The target is a DUF2283 domain-containing protein from the Microgenomates group, possibly just one domain of it.

Target sequence: MKTKIEYEKKDDVLMIWFSQKKIDFAEQEGDAIMHFSKKNEPVLLEILDASKFLKETSKTLPLQVKQQIFSS

The site spans strands and loops, mixing acidic residues (E8, D11, D12, E46, D49) with hydrophobic ones (V13, M15, W17, I23, I33, L44, L48), alongside K10, Q28 and H35. The binder is a 122-residue nanobody, numbered sequentially rather than by an antibody scheme.

Starting design: EVQLVESGGGLVQPGGSLTLSCAASGFTFSSRAMAWYRQAPGKKRELVAGIGRRGSADYMDSVKGRFTISRDNAKNSVYLQMNSLRAEDTAVYYCARELIQNRFSADNVDSWGQGTLVTVSS

Predicted structure:
């Protein structure tokens, strides 16, 4: 499965899916929650307060780079 | 260890009100979506209300306008204010922590409380 990126605007969560396997458990460090399968394989990464991270990254990048990263 | 402890259930007449509380421990409460589910005898456990980490709330249609979900991150608590109670609201109510944020379904719950019984009877 290819990596899939979603943004949940209501709760400001960036979601990065690594597989479609069933999630068994999760571990949190700071603003990141990593979800794992029963076999300890990464399934989903949630980045909390993602707009703050993205906004700050956007401020420090040249316009050309921002357009390449954030264009859909 | 994740713990969710419900309180506030009881017997109430139709039209009455109850406030359910859920005290959470063992995780970073302010980072997690939380919800209330209920299960009547012989029925599937169903979502009543969900609340995102930023306070955005979702409700099942039959409780909109009557129930209010809220959270207090300083107290690690989730609440369900239930007004205008009806006989069909009789159920065991469960506090739940959602696995994936802002997705509310029984299949997305990774931790359940033990439940608190609400009985609405004349």
């Amino acid at each position: 499965m290819k990596t899939k990126i979603e943004y949940e605007k209501k709760d400001d969560v960036l979601m990065i899916w690594f597989s479609q396997k069933k999630i068994d458990f999760a571990e949190q460090e700071g603003d990141a929650i990593m979800h794992f399968s029963k076999k300890n394989e990464p399934v989903l990464l949630e980045i909390l307060d993602a707009s703050k991270f993205l906004k700050e990254t956007s401020k420090t990048l040249p316009l050309q780079v921002k357009q390449q990263i954030f264009s859909s | 260890e994740v713990q969710l402890v419900e309180s506030g259930g009881g017997l109430v007449q139709p039209g009455g009100s109850l406030t359910l509380s859920c005290a959470a421990s063992g995780f970073t409460f302010s980072s997690r979506a939380m919800a209330w589910y209920r299960q009547a005898p012989g029925k599937k456990r169903e979502l009543v209300a969900g609340i995102g980490r930023r306070g955005s709330a979702d409700y099942m249609d039959s409780v909109k306008g009557r129930f209010t979900i809220s959270r207090d991150n300083a107290k690690n608590s989730v609440y369900l204010q239930m007004n205008s109670l009806r006989a069909e609201d009789t159920a065991v109510y469960y506090c739940a922590r959602e696995l994936i944020q802002n997705r509310f379904s029984a299949d997305n719950v990774d931790s359940w409380g033990q439940g608190t019984l609400v009985t609405v009877s004349s």

Its CDR1 reaches target Q28, CDR2 faces the charged loops, and CDR3 lies on hydrophobic side chains and target E46. All structures are modeled, so every binding effect is a prediction, not a measurement.

The first candidate changes R to Y at position 53 and R to K at position 54, in CDR2, where the arginines form salt bridges with target D49 and D12 respectively. The pair is predicted to improve binding and is kept. Y53 rests against target D11, V13 and L48 and hydrogen-bonds to the backbone of D11, D12 and D49, while K54 pairs with both D12 and D49. The ring plausibly covers hydrophobic surface while one lysine serves both acids.

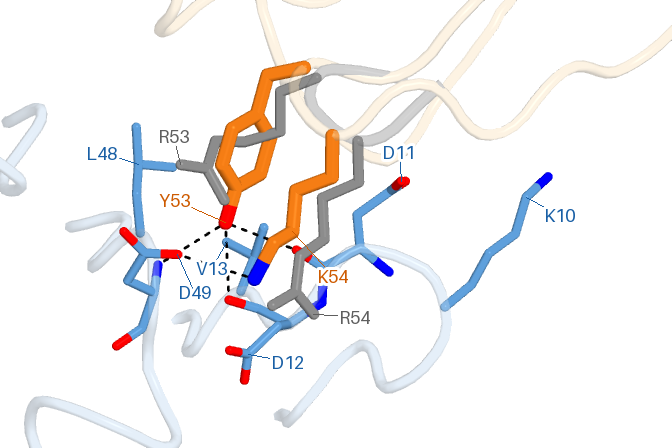
R to Y at position 53 and R to K at position 54, old side chains gray and new orange, with target D11, D12, V13, L48 and D49 in blue. In every panel, a dashed line is a polar contact in that particular model; the discussion ignores those that don't recur across predictions.

Next come G to D at position 52 and A to Y at position 57, CDR2 residues that graze target D11 and K10. Predicted affinity falls sharply relative to the best design so far. No reliable pose emerges, though an aspartate beside target D11 could be repelled.

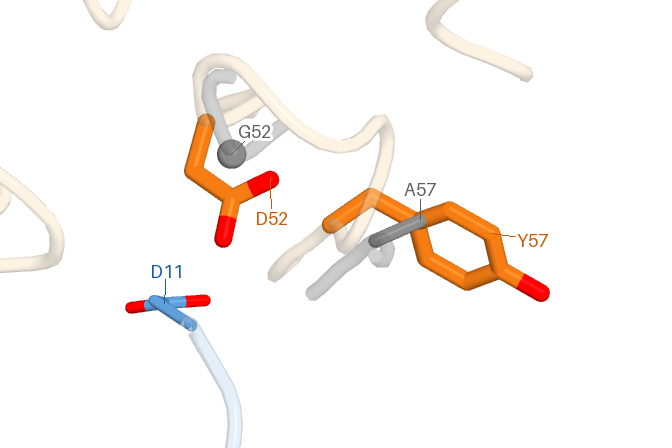
G to D at position 52 and A to Y at position 57, with target D11.

In CDR3, Q to Y at position 101 joins R to K at position 103. Q101 holds target E46 through packing and a backbone hydrogen bond; R103 brushes target W17. The binder ends up binding worse in the model. Y101 keeps the backbone bond and reaches target E8, D11 and V13, while K103 has no lasting contact. Lost packing against target E46 may contribute.

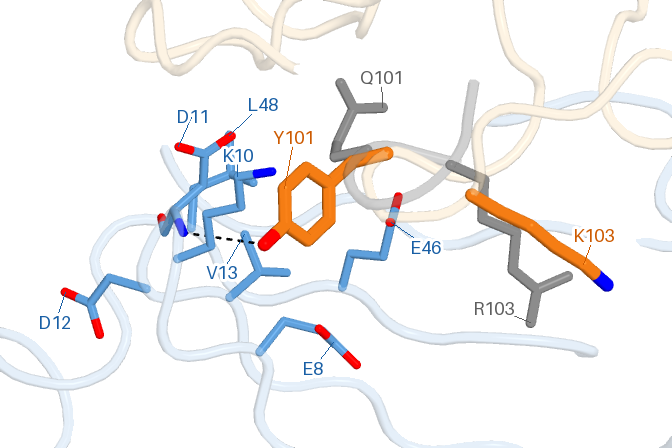
Q to Y at position 101 and R to K at position 103, with target E8, D11, V13 and E46.

Another candidate makes S to W at position 31, in CDR1, and L to I at position 99, in CDR3. S31 hydrogen-bonds to target Q28, and L99 touches target I23 and H35. This variant is a weaker predicted binder. Its placement is uncertain, but tryptophan may be too bulky for a small polar contact.

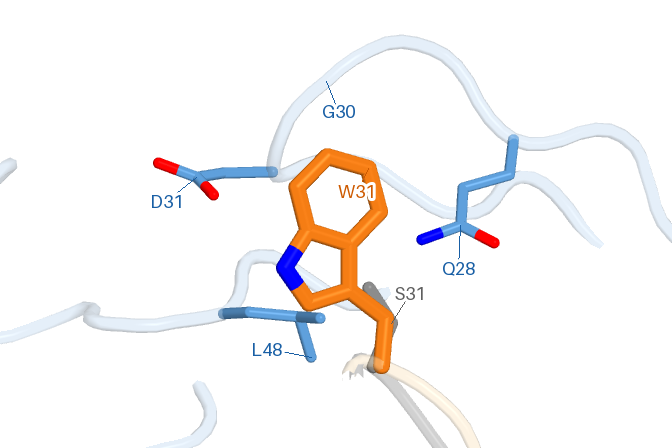
S to W at position 31, with target Q28, G30 and D31.

G to N at position 52 and Q to K at position 101 alter the residues beside target D11 and E46. Together they are expected to impair binding severely. No dependable pose explains why, but offering a positive charge near target E46 is not enough here.

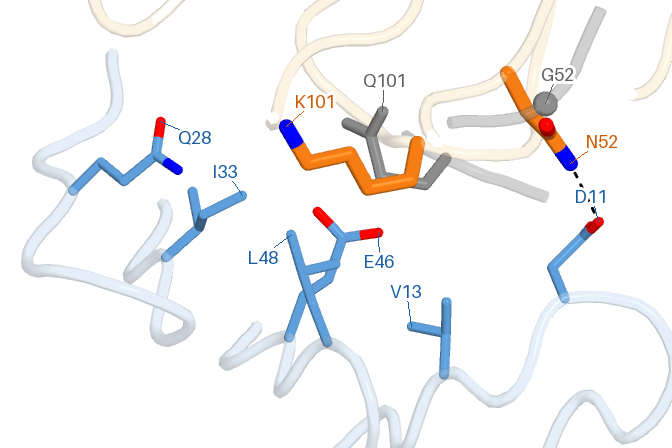
G to N at position 52 and Q to K at position 101, with target D11 and E46.

L to R at position 99 and Q to H at position 101 replace the leucine on target I23 and H35 and the glutamine on target E46. Computed affinity rises, and both substitutions are carried forward. R99 leans on target I23, while binder I100 shifts from target I23 to H35. H101 bonds to target E46 through backbone and side chain and adds packing with V13 and L48. A compact polar ring seems suited to this boundary between acidic and hydrophobic surface.

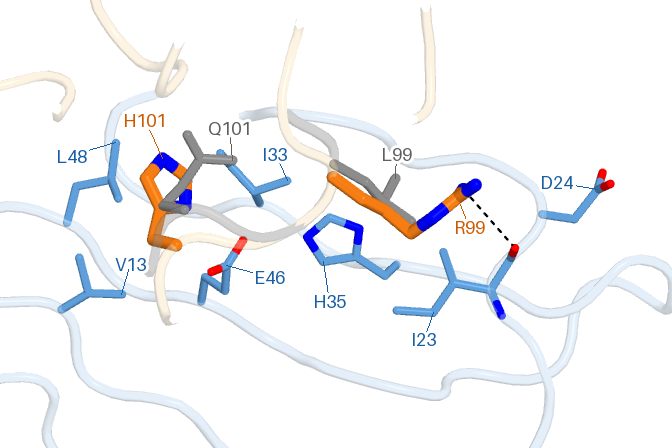
L to R at position 99 and Q to H at position 101, with target V13, I23, E46 and L48.

R to F at position 32, in CDR1, accompanies Y to K at position 53. R32 skims target I33, and Y53 engages target D11, V13, L48 and D49. The binder is predicted to end up binding far worse. The complex is unresolved; losing the tyrosine's packing is one possible cause.

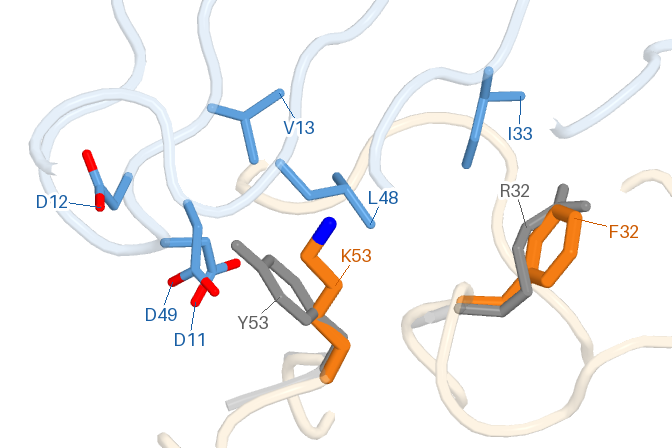
R to F at position 32 and Y to K at position 53, overlaid on the earlier pose, with target D11, I33 and L48.

Y to R at position 53 and A to T at position 57 replace that same tyrosine and the alanine near target K10. The variant is modeled as an about equally effective binder and is not adopted. R53 retains target D11 and L48 and pairs with D49, perhaps offsetting the loss of both salt bridges from binder K54. T57 makes no persistent contact.

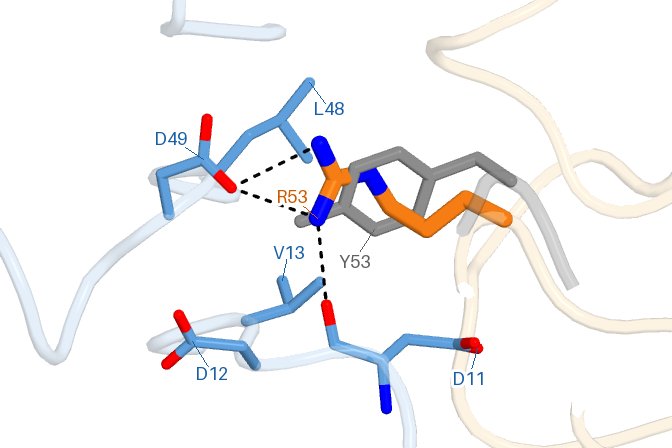
Y to R at position 53, with target D11, L48 and D49.

R to L at position 99 and H to N at position 101 change the residues on target I23 and on target V13, E46 and L48. They are predicted to impair binding. L99 still meets target I23, and N101 preserves the bonds to E46 but misses V13 and L48, suggesting that these hydrogen bonds are only part of what matters.

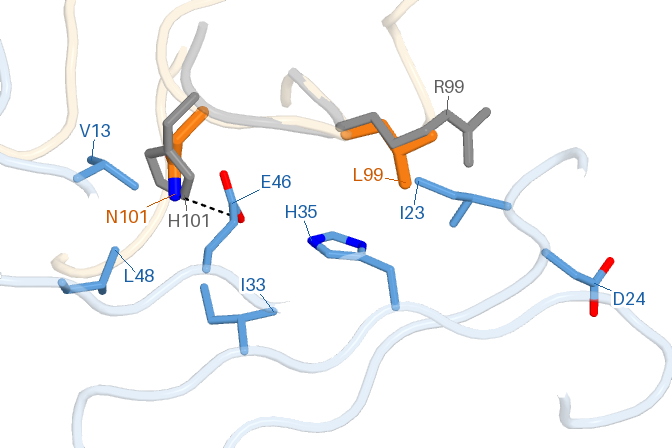
R to L at position 99 and H to N at position 101, with target V13, I23, E46 and L48.

Y to R at position 53 now comes with R to L at position 99, replacing the ring on target D11, V13 and L48 and the arginine on target I23. Modeled affinity drops. R53 again pairs with target D49, L99 touches target I23, and binder K54 loses its bridge to target D12. Since R53 was tolerated alongside T57, suspicion falls on L99; arginine's charge may suit this acidic target better.

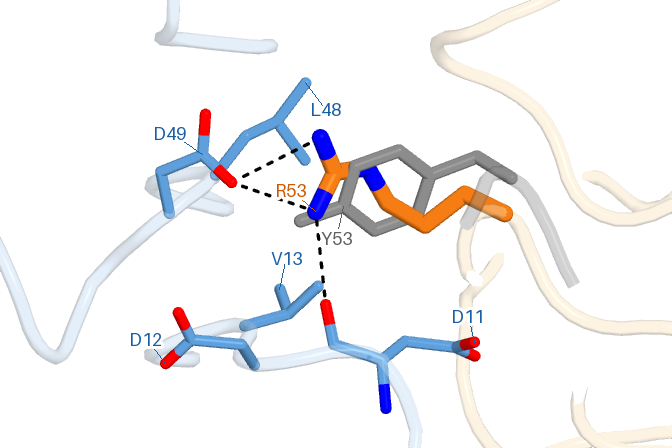
Y to R at position 53, with target D11, D12 and D49.

At the same two contacts, the next candidate makes Y to Q at position 53 and R to N at position 99. The binder ends up with much worse predicted binding. Q53 bonds to target D11 and touches L48 but loses V13 and D49. N99 keeps target I23 and adds a backbone bond to H35, while binder H101 and N102 lose some packing. Giving up both a ring and a charge may be too costly.

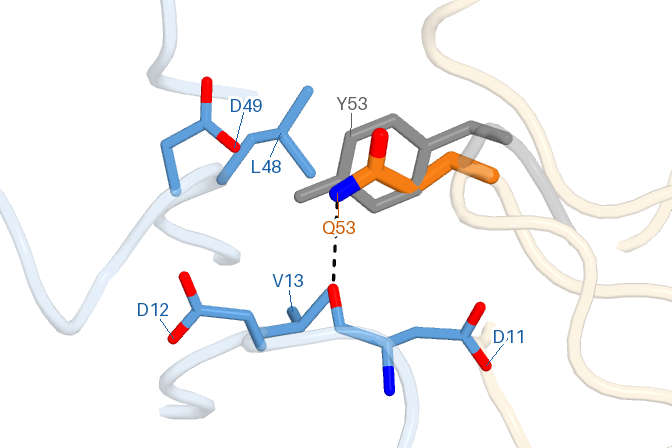
Y to Q at position 53, with target D11, V13, L48 and D49.

Y to F at position 53 is paired with N to D at position 102, in CDR3. Y53 bonds to the target backbone at D11 and D49, and N102 lies against target E8 and M15. This is a far weaker binder by prediction. It has no convincing pose, but the lost hydroxyl and a new acid near target E8 could both hurt.

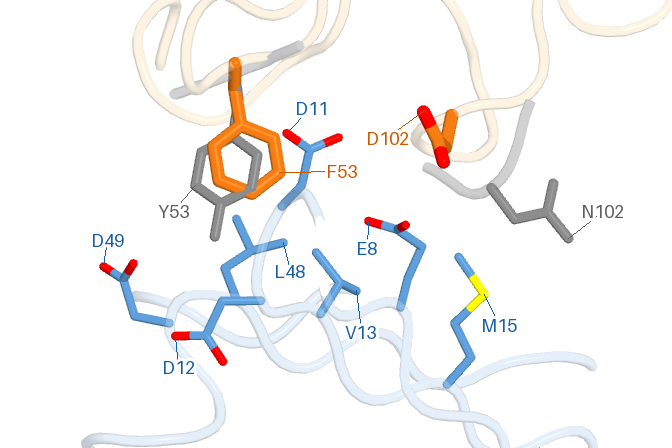
Y to F at position 53 and N to D at position 102, with target E8, D11, M15 and D49.

T to N at position 28 and I to A at position 100 alter a CDR1 contact with target Q28 and a CDR3 side chain nestled among target M15, W17, H35, L44 and E46. The pair is expected to impair binding. N28 keeps its partner, whereas A100 hardly reaches target L44 and E46, probably leaving the hydrophobic patch unfilled.

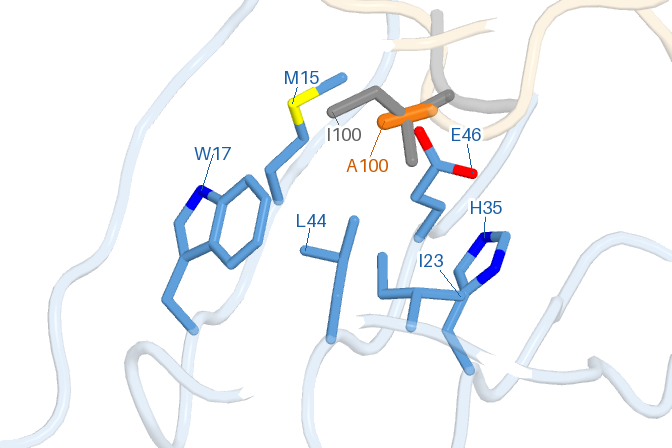
I to A at position 100, with target M15, W17 and L44.

G to A at position 52 and N to G at position 102 change the glycine grazing target D11 and the asparagine on target E8 and M15. Predicted affinity rises, making this the best design so far. A52 remains marginal, G102 makes a backbone hydrogen bond to target D11, and binder I100 trades target H35 for I23. Glycine's flexibility may let the loop settle, although neither substitution is tested alone.

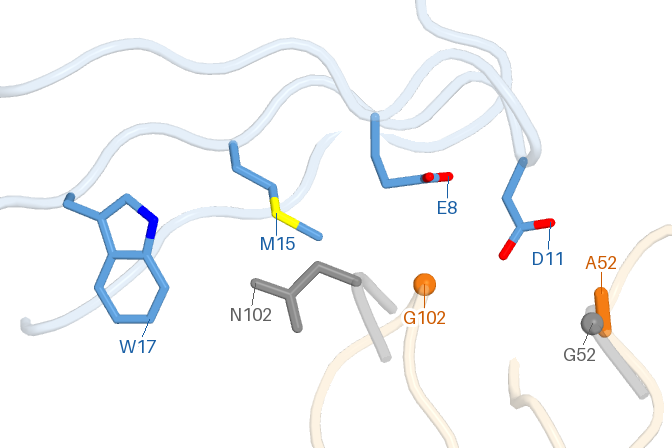
G to A at position 52 and N to G at position 102, with target E8, D11 and M15.

Y to F at position 53 and I to Y at position 100 replace the tyrosine bonded to target D11 and D49 and the isoleucine on target W17, I23 and L44. The modeled binder ends up binding worse. F53 keeps only target V13 and L48, Y100 exchanges target I23 for M15, and binder G102 loses its backbone bond. The missing hydrogen bonds are a likely cost.

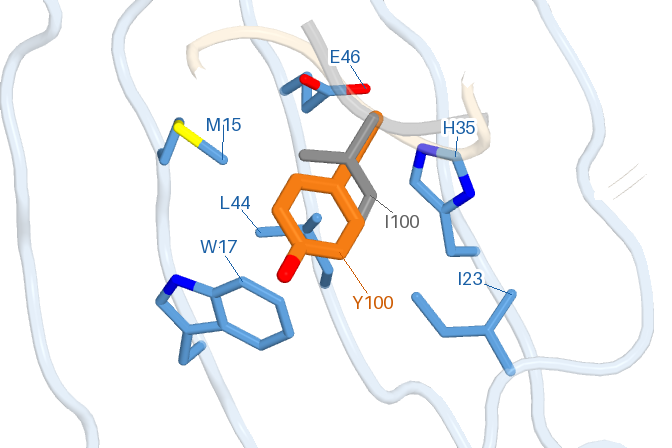
I to Y at position 100, with target M15, W17, I23 and L44.

Y to M at position 53 and G to R at position 102 replace two residues that hydrogen-bond to target D11. The variant is computed to be a much weaker binder. With no trustworthy pose, lost bonds and a crowded CDR3 are only guesses.

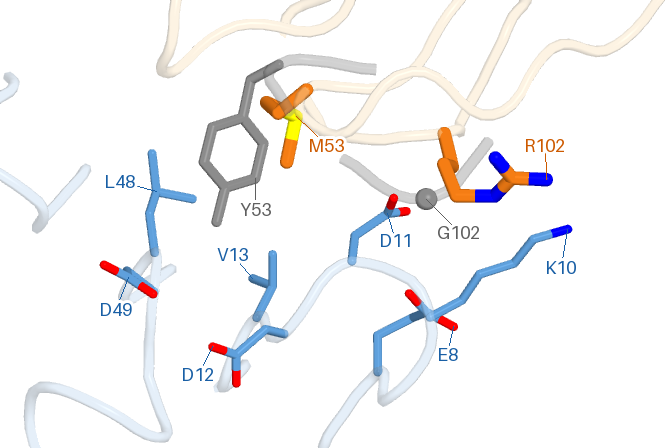
Y to M at position 53 and G to R at position 102, with target E8, D11 and D49.

R to L at position 99 and H to Q at position 101 restore the starting residues at the contacts with target I23 and with target V13, E46 and L48. This is predicted to impair binding greatly. L99 touches target I23 and H35. Q101 reaches target I33 but gives up V13, L48 and the side-chain bond to E46, and binder G102 releases target D11. The R99 and H101 pair may help position the whole loop.

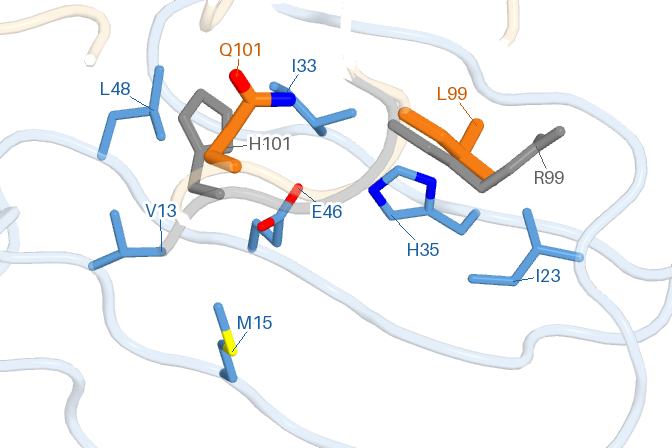
R to L at position 99 and H to Q at position 101, with target I23, I33, H35 and E46.

Y to S at position 53 removes the ring on target D11, V13 and L48, while E to I at position 98 changes a CDR3 residue with no stable target contact. Computed affinity falls steeply. The pose is undetermined; serine may be too short, or E98 may support the loop's shape.

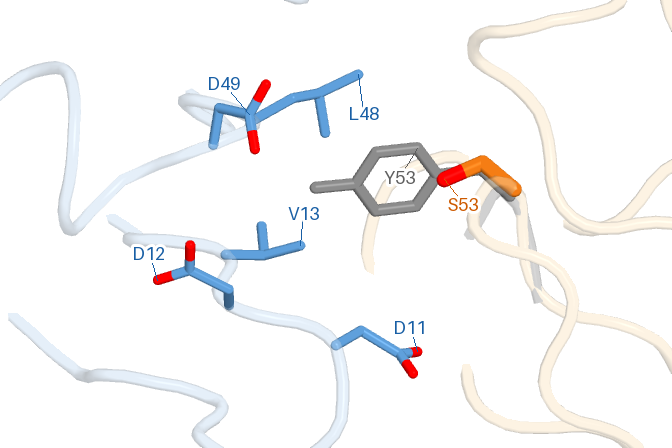
Y to S at position 53, overlaid on the earlier pose, with target D11, V13 and L48.

S to L at position 31 and R to L at position 32 replace the serine bonded to target Q28 and the arginine skimming target I33. The binder ends up binding far worse in the model. Neither leucine holds a contact, and binder Y53 loses target D11 and V13 as its neighbors gain contacts, suggesting that the binder shifts.

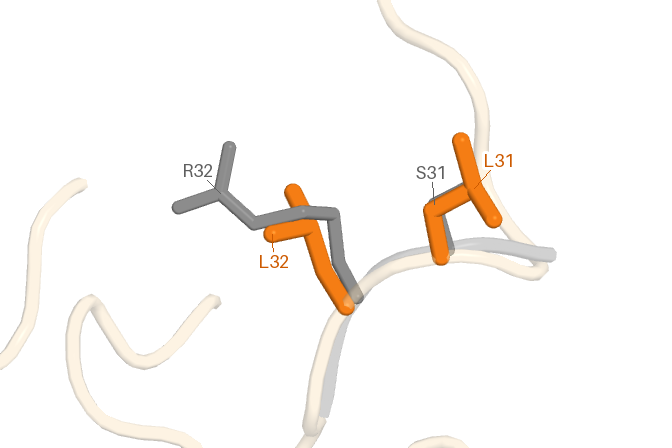
S to L at position 31 and R to L at position 32, with the old binder overlaid on the new pose.

The best design overall carries A52, Y53, K54, R99, H101 and G102. It is predicted to bind far better than the start, with moderate confidence in its interface.

Final design: EVQLVESGGGLVQPGGSLTLSCAASGFTFSSRAMAWYRQAPGKKRELVAGIAYKGSADYMDSVKGRFTISRDNAKNSVYLQMNSLRAEDTAVYYCARERIHGRFSADNVDSWGQGTLVTVSS

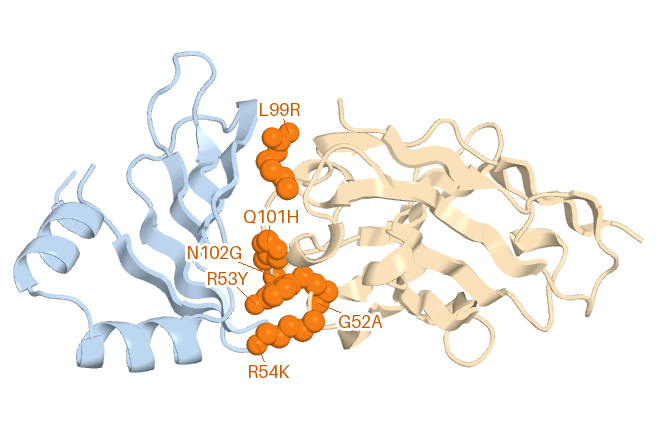
The final complex, target pale blue and binder pale orange, with side chains that differ from the start as orange spheres.

In CDR2, the predictions favor a residue at position 53 that both packs and bonds to the target backbone: tyrosine, with arginine comparable in one pairing. Beside it, they favor K54 for target D12 and D49 and a small residue at 52, while the unvaried D58 pairs with target K10. In CDR3, they favor arginine at 99, isoleucine at 100 for the hydrophobic patch, histidine at 101 to span target E46, V13 and L48, and glycine at 102. In CDR1, small polar S31 suits target Q28.

They disfavor new acids near target E8 and D11, bulky hydrophobic residues at 31, a much smaller or larger residue at 100, and loss of the hydrogen bonds at 53. Because the substitutions all come in pairs, each single-position preference remains an inference.